Mutations in a minibinder against a DUF2384 domain-containing protein

The target was a DUF2384 domain-containing protein from Sphingobacteriaceae.

Target sequence: MKSLNYNKPDISNFTIASEPEVLYVSSPKLIEFSVSKFELLSKKLLFSQVEWADILHISDRTLQRYIKDSKPFEGLYAEHLQQLDNMANLAIELFVQPEKVKNWLTSSKQVLQHTLNFASLKSFWGVKLISNELGRMAYGVYI

Starting minibinder sequence: SIKRLKAEANGYRFLAYYDPEKKRVFMRMLDKDGNVVNPWAQPIDDPDESMEDLLLLFIELSLAQ

All structures were generated by a model and all effects on binding were predicted from them, not measured.

1. The first candidate carried D45E, in a binder loop where the aspartate formed salt bridges with target R65 and K71. The mutation was predicted to stabilize the complex and was carried forward. E45 kept the bridge to K71, gave up the one to R65 and lay against target T62, while binder A41 lost contact with target S27. The extra methylene may have let the carboxylate reach K71 more comfortably while adding some packing.

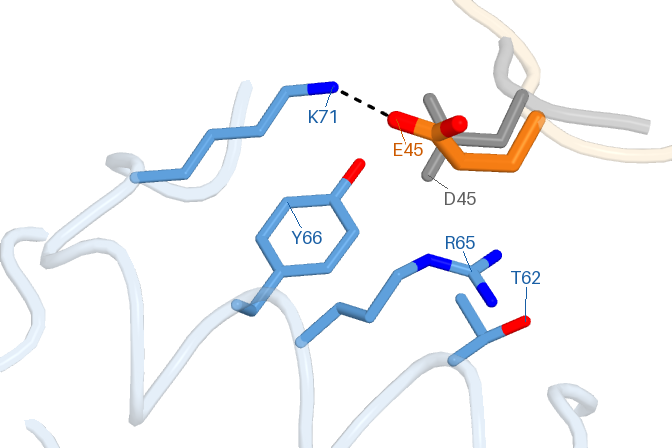
D45E beside target T62, R65, Y66 and K71, with the old side chain in gray, the new one in orange and target residues in blue. Each close-up shows one of several predicted models, with close polar atoms joined by dashes; the description keeps to bonds found in a majority of the models.

2. Q42V replaced a binder strand glutamine that hydrogen-bonded to the backbone of target E74 and L76 and rested against G75 and L76. Relative to the best design so far, it was predicted to destabilize the complex greatly and was dropped. No reliable binding arrangement emerged. Valine is shorter and has no amide, so the loss of those hydrogen bonds was a likely cause.

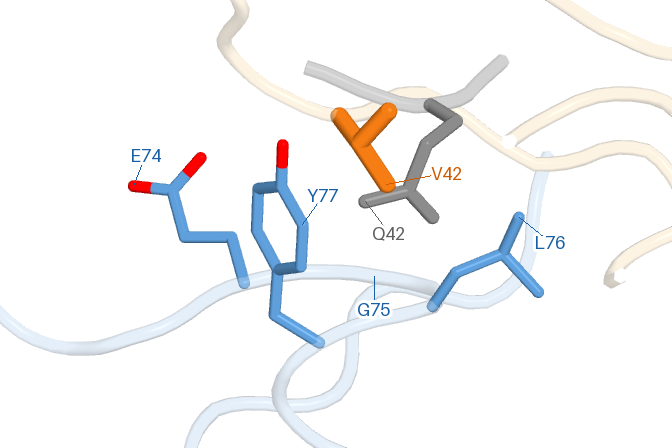
Q42V with target E74, G75, L76 and Y77.

3. In the binder helix, L54A shortened a leucine that contacted target L76 and Y77. A large destabilization was predicted, and leucine was retained. The candidate could not be placed on the target with confidence. Alanine probably left a gap against these two bulky, largely nonpolar side chains.

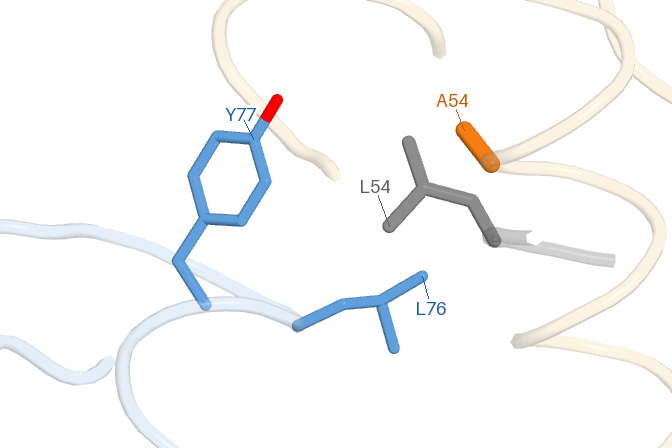
L54A with target L76 and Y77.

4. This candidate combined R4K, F58H and E60M. Binder R4, in the first strand, paired its backbone with target F14 and touched F14 and I16. In the helix, F58 grazed target L76, while E60 hydrogen-bonded to target Y6 and the F124 backbone and lay against F124 and W125. Together the mutations were predicted to destabilize the complex severely, and none was kept. The modelled placement was uncertain. Methionine could not have made the glutamate's hydrogen bonds, but the three effects could not be separated.

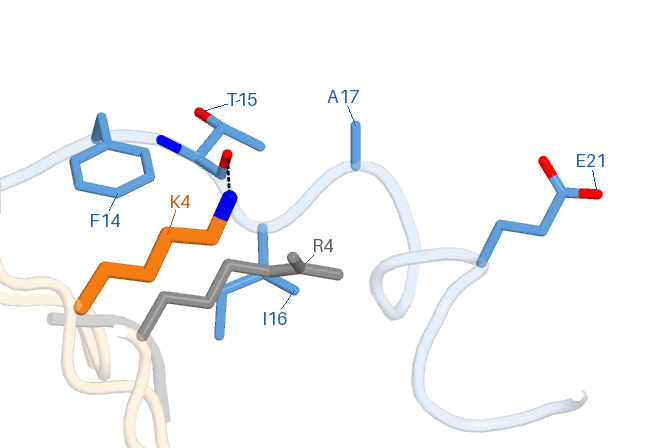
R4K with target F14, T15, I16, A17 and E21.

5. E45I changed the binder loop glutamate that touched target T62 and formed a salt bridge with K71. It was predicted to destabilize the complex strongly, so E45 stayed. There was no dependable structure from which to read new contacts. Both aspartate and glutamate had paired with K71, which suggested that a negative charge mattered here.

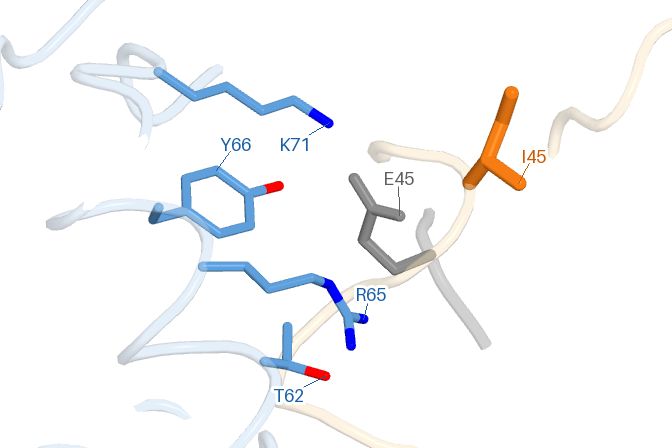
E45I laid onto the earlier design's pose, with target T62, R65, Y66 and K71.

6. F58E put a carboxylate in place of the binder helix phenylalanine that made only marginal contact with target L76. The prediction was a much less stable complex, and the mutation was discarded. No well-defined binding mode was found. So light a contact hardly explained the result, although the ring may have supported the binder's own core, or a charge may have been costly beside L76.

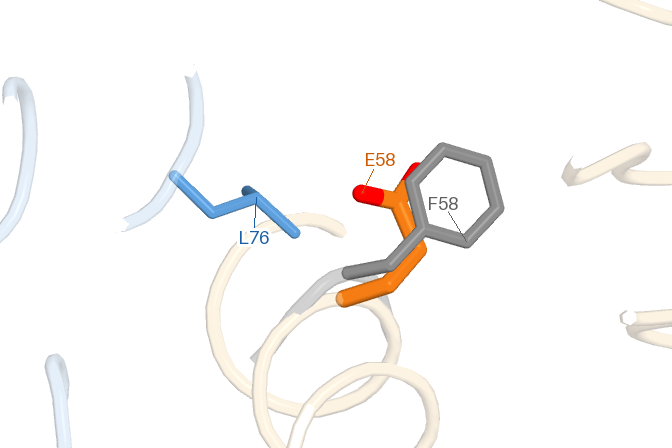
F58E laid onto the earlier design's pose, with target L76.

7. E60R reversed the charge of the binder helix residue that hydrogen-bonded to target Y6 and the F124 backbone and touched F124 and W125. This was predicted to destabilize the complex greatly and was not adopted. The binder's position on the target was unresolved. Arginine's side chain donates hydrogen bonds where glutamate's accepts them, so it probably could not engage the target backbone in the same way.

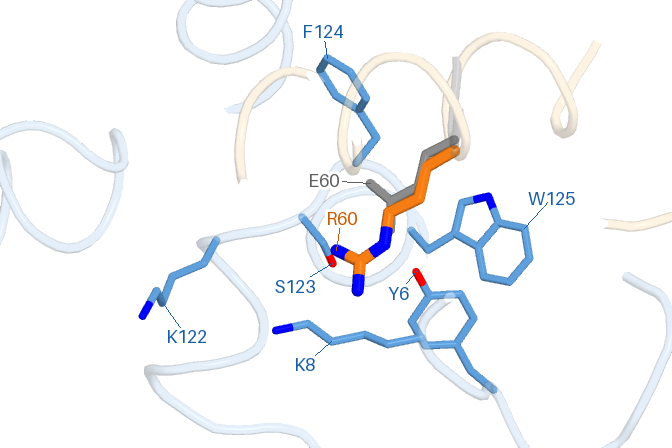
E60R laid onto the earlier design's pose, with target Y6, K8, K122, S123, F124 and W125.

8. In the binder's second strand, L15E replaced a leucine that rested against target F14. The mutation was predicted to stabilize the complex greatly, and it joined D45E in the best design so far. E15 itself made no persistent contact with the target. Elsewhere, binder P43 gained contact with target L30, and binder E60 gained a hydrogen bond to the target W125 backbone. Binder R4 and K6 lost their backbone pairing with target F14 and S12, and R4 no longer lay against F14. The benefit may have come indirectly, from a resettling of the interface, but these mixed changes did not clearly explain its size.

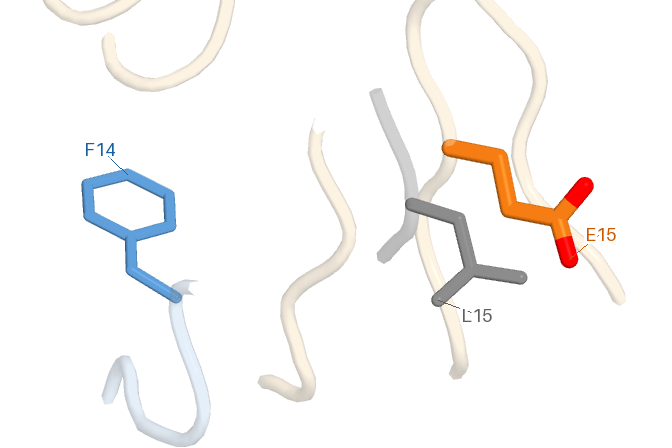
L15E with target F14.

9. Q42M exchanged the binder glutamine that hydrogen-bonded to the backbone of target E74 and L76 for a nonpolar residue of similar length. It was predicted to destabilize the complex strongly, and glutamine was kept. M42 fitted against target G75, L76 and Y77 but made neither hydrogen bond. The binder's first strand gained contacts, including a salt bridge from R4 to target E21, whereas binder W40 and P43 lost target L30 and binder E60 lost its bond to target W125. Taken with Q42V, this implied that filling the space could not substitute for the amide.

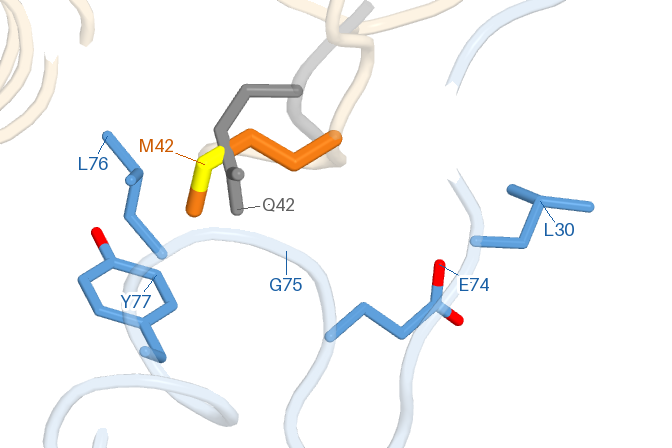
Q42M with target L30, E74, G75, L76 and Y77.

10. Y17R, L54Y and A64E were introduced together. Binder Y17, in the second strand, lay against target Y24; in the helix, L54 contacted target L76 and Y77, and A64 had no regular partner. The combination was predicted to destabilize the complex and was set aside. R17 still touched Y24, and E64 formed a salt bridge with target K128. Y54 kept the leucine's partners, reached target H57 and hydrogen-bonded to the backbone of target L56. Binder R4 and K6 also regained their backbone pairing. These added contacts did not explain the outcome, and no single mutation could be blamed.

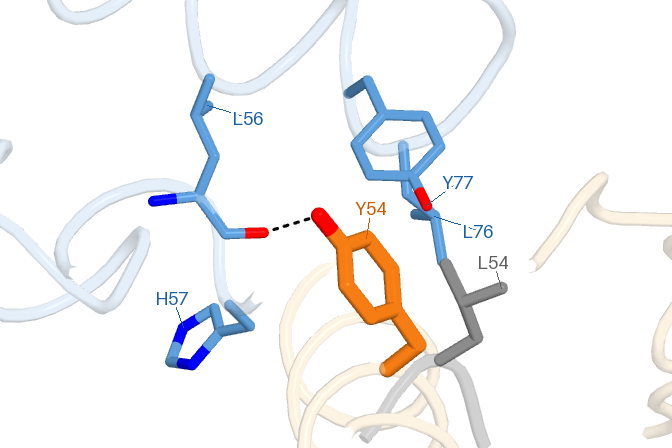
L54Y with target L56, H57, L76 and Y77.

11. Y17L removed the binder aromatic ring that lay against target Y24. The complex was predicted to be far less stable, and tyrosine remained. The model gave no trustworthy placement. Tyrosine and arginine had both maintained contact with Y24, so a long side chain with a flat end may have suited this site better than a branched leucine.

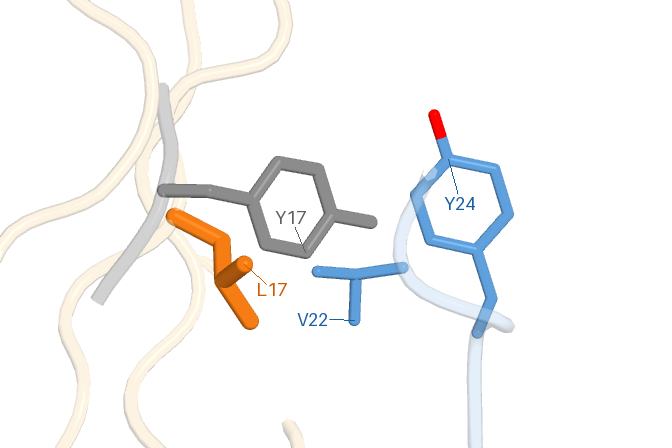
Y17L laid onto the earlier design's pose, with target V22 and Y24.

12. Further along the same binder strand, D19N neutralized an aspartate that hydrogen-bonded to target Y24. This mutation was predicted to destabilize the complex and was not carried forward. N19 had no lasting contact with the target. The charged carboxylate was probably a better acceptor for the tyrosine hydroxyl than the similarly shaped amide.

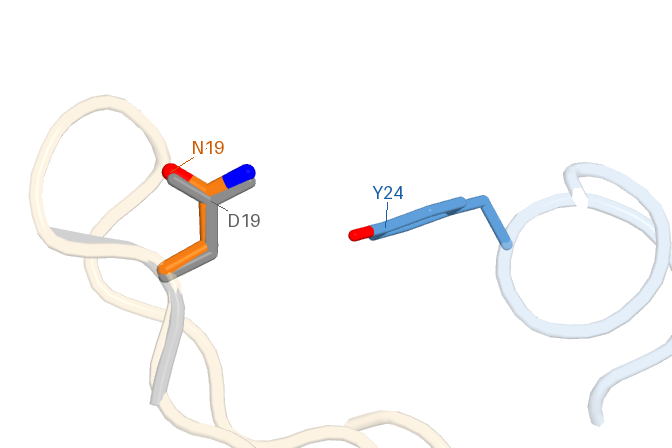
D19N with target Y24, the old binder laid onto the new pose.

13. This candidate carried F26V, P39I and L63P. Binder F26, in the third strand, touched target Y24, the loop residue P39 touched target V25, and L63, near the helix end, had no consistent target contact. The set was predicted to destabilize the complex greatly and was rejected. V26 lost Y24, I39 kept V25, and P63 remained without a partner. The binder also shifted, separating its P43 from target E74 and breaking the bond from its E60 to target W125. Loss of the aromatic ring or distortion of the helix by proline could have contributed, but neither was tested alone.

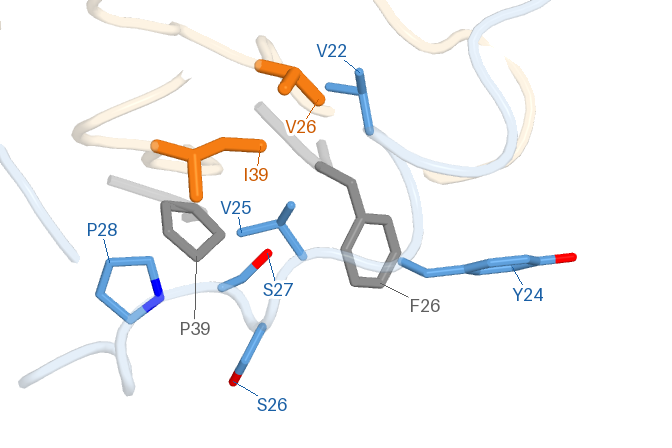
P39I and F26V with target V22, Y24, V25, S26, S27 and P28.

14. E49K, F58Q and E60N all fell in the binder helix. E49 lay against target I58 and S59 and hydrogen-bonded to S59 and T62, and F58 brushed target L76. E60 touched target S123 and F124 and bonded to the backbone of F124 and W125. A severe destabilization was predicted, leaving the best design so far unchanged. No convincing bound structure was obtained. Removing two hydrogen-bonding carboxylates was a plausible cause, as was placing a polar residue at position 58, but their shares were unknown.

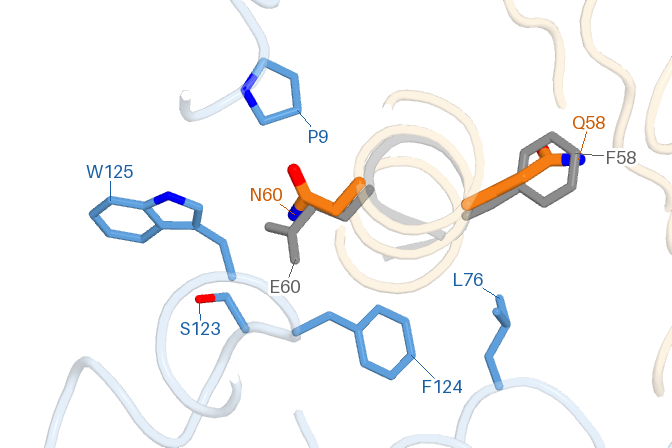
E60N and F58Q laid onto the earlier design's pose, with target P9, L76, S123, F124 and W125.

15. A9R, P20E and V25A altered the binder's first strand, a loop and the third strand, respectively, at residues that had no sustained contact with the target. They were predicted to stabilize the complex, and all three entered the best design so far. R9 hydrogen-bonded to the backbone of target N7 and lay against P9, while E20 and A25 did not engage the target. Binder R4 regained contact with target F14, binder K6 paired again with target S12, and binder L56 reached target K8. Arginine's long reach offered the most direct explanation, although no candidate isolated it.

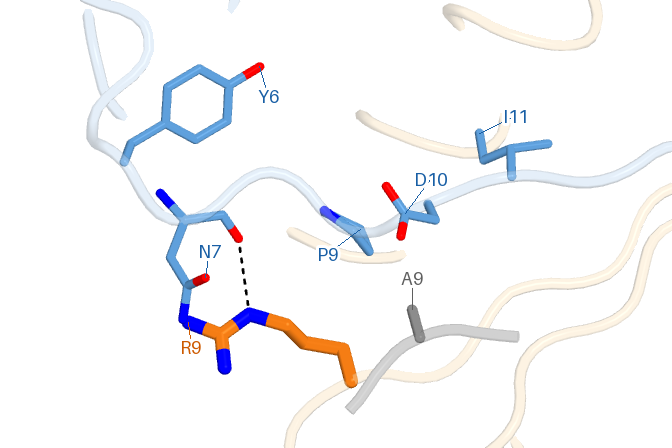
A9R with target Y6, N7, P9, D10 and I11.

16. L57S placed a small polar residue in the binder helix where leucine had contacted target S123 and F124. It was predicted to destabilize the complex strongly and was dropped. S57 only skimmed target L76 and F124. Binder F26, W40 and Q42 lost their packing against target Y24, L30 and L76, respectively, although binder R4 and F26 found other partners. The leucine's nonpolar bulk probably helped to seat the helix, and with it the neighboring parts of the interface.

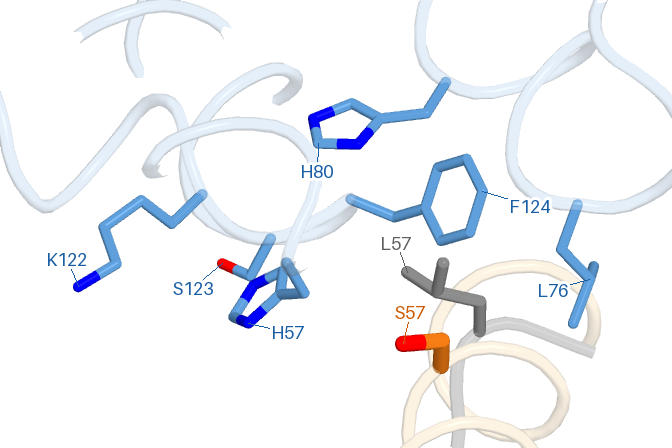
L57S with target H57, L76, H80, K122, S123 and F124.

The best design overall was candidate 15, which carried A9R, L15E, P20E, V25A and D45E. Its interface was modelled with confidence, and its complex was predicted to be far more stable than that of the starting design.

Final sequence: SIKRLKAERNGYRFEAYYDEEKKRAFMRMLDKDGNVVNPWAQPIEDPDESMEDLLLLFIELSLAQ

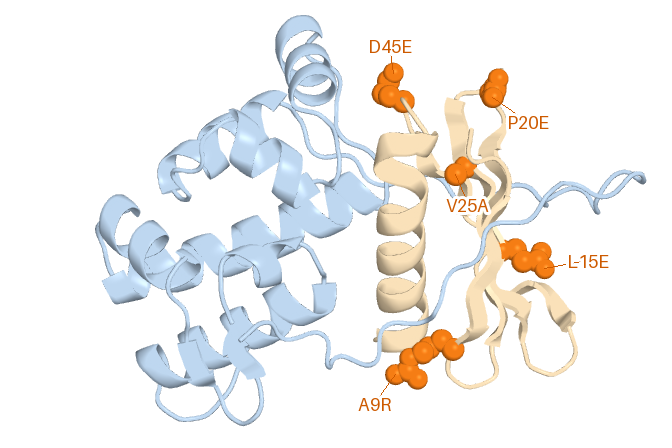
The whole final complex, with the target in pale blue, the binder in pale orange and the side chains that differ from the start as orange spheres.

Against this target, the predictions favored a binder helix with nonpolar bulk at L54, L57 and F58, facing target L76, Y77 and F124. Around it they favored specific polar partners: a glutamine at binder position 42 for the backbone of target E74 and L76, a glutamate at 60 for the backbone of target F124 and W125, and an acid at 45, preferably glutamate, for target K71. Near target Y24, tyrosine at binder position 17 and aspartate at 19 were preferred, although neither held a steady contact in the final model. Glutamate was favored over leucine at 15 without touching the target, and arginine at 9 was favored as part of a group. The changes to avoid were shrinking the helix leucines, putting a charge at 58, making position 42 or 45 nonpolar, and neutralizing D19 or reversing the charge of E60. Extra contacts alone did not ensure stronger predicted binding.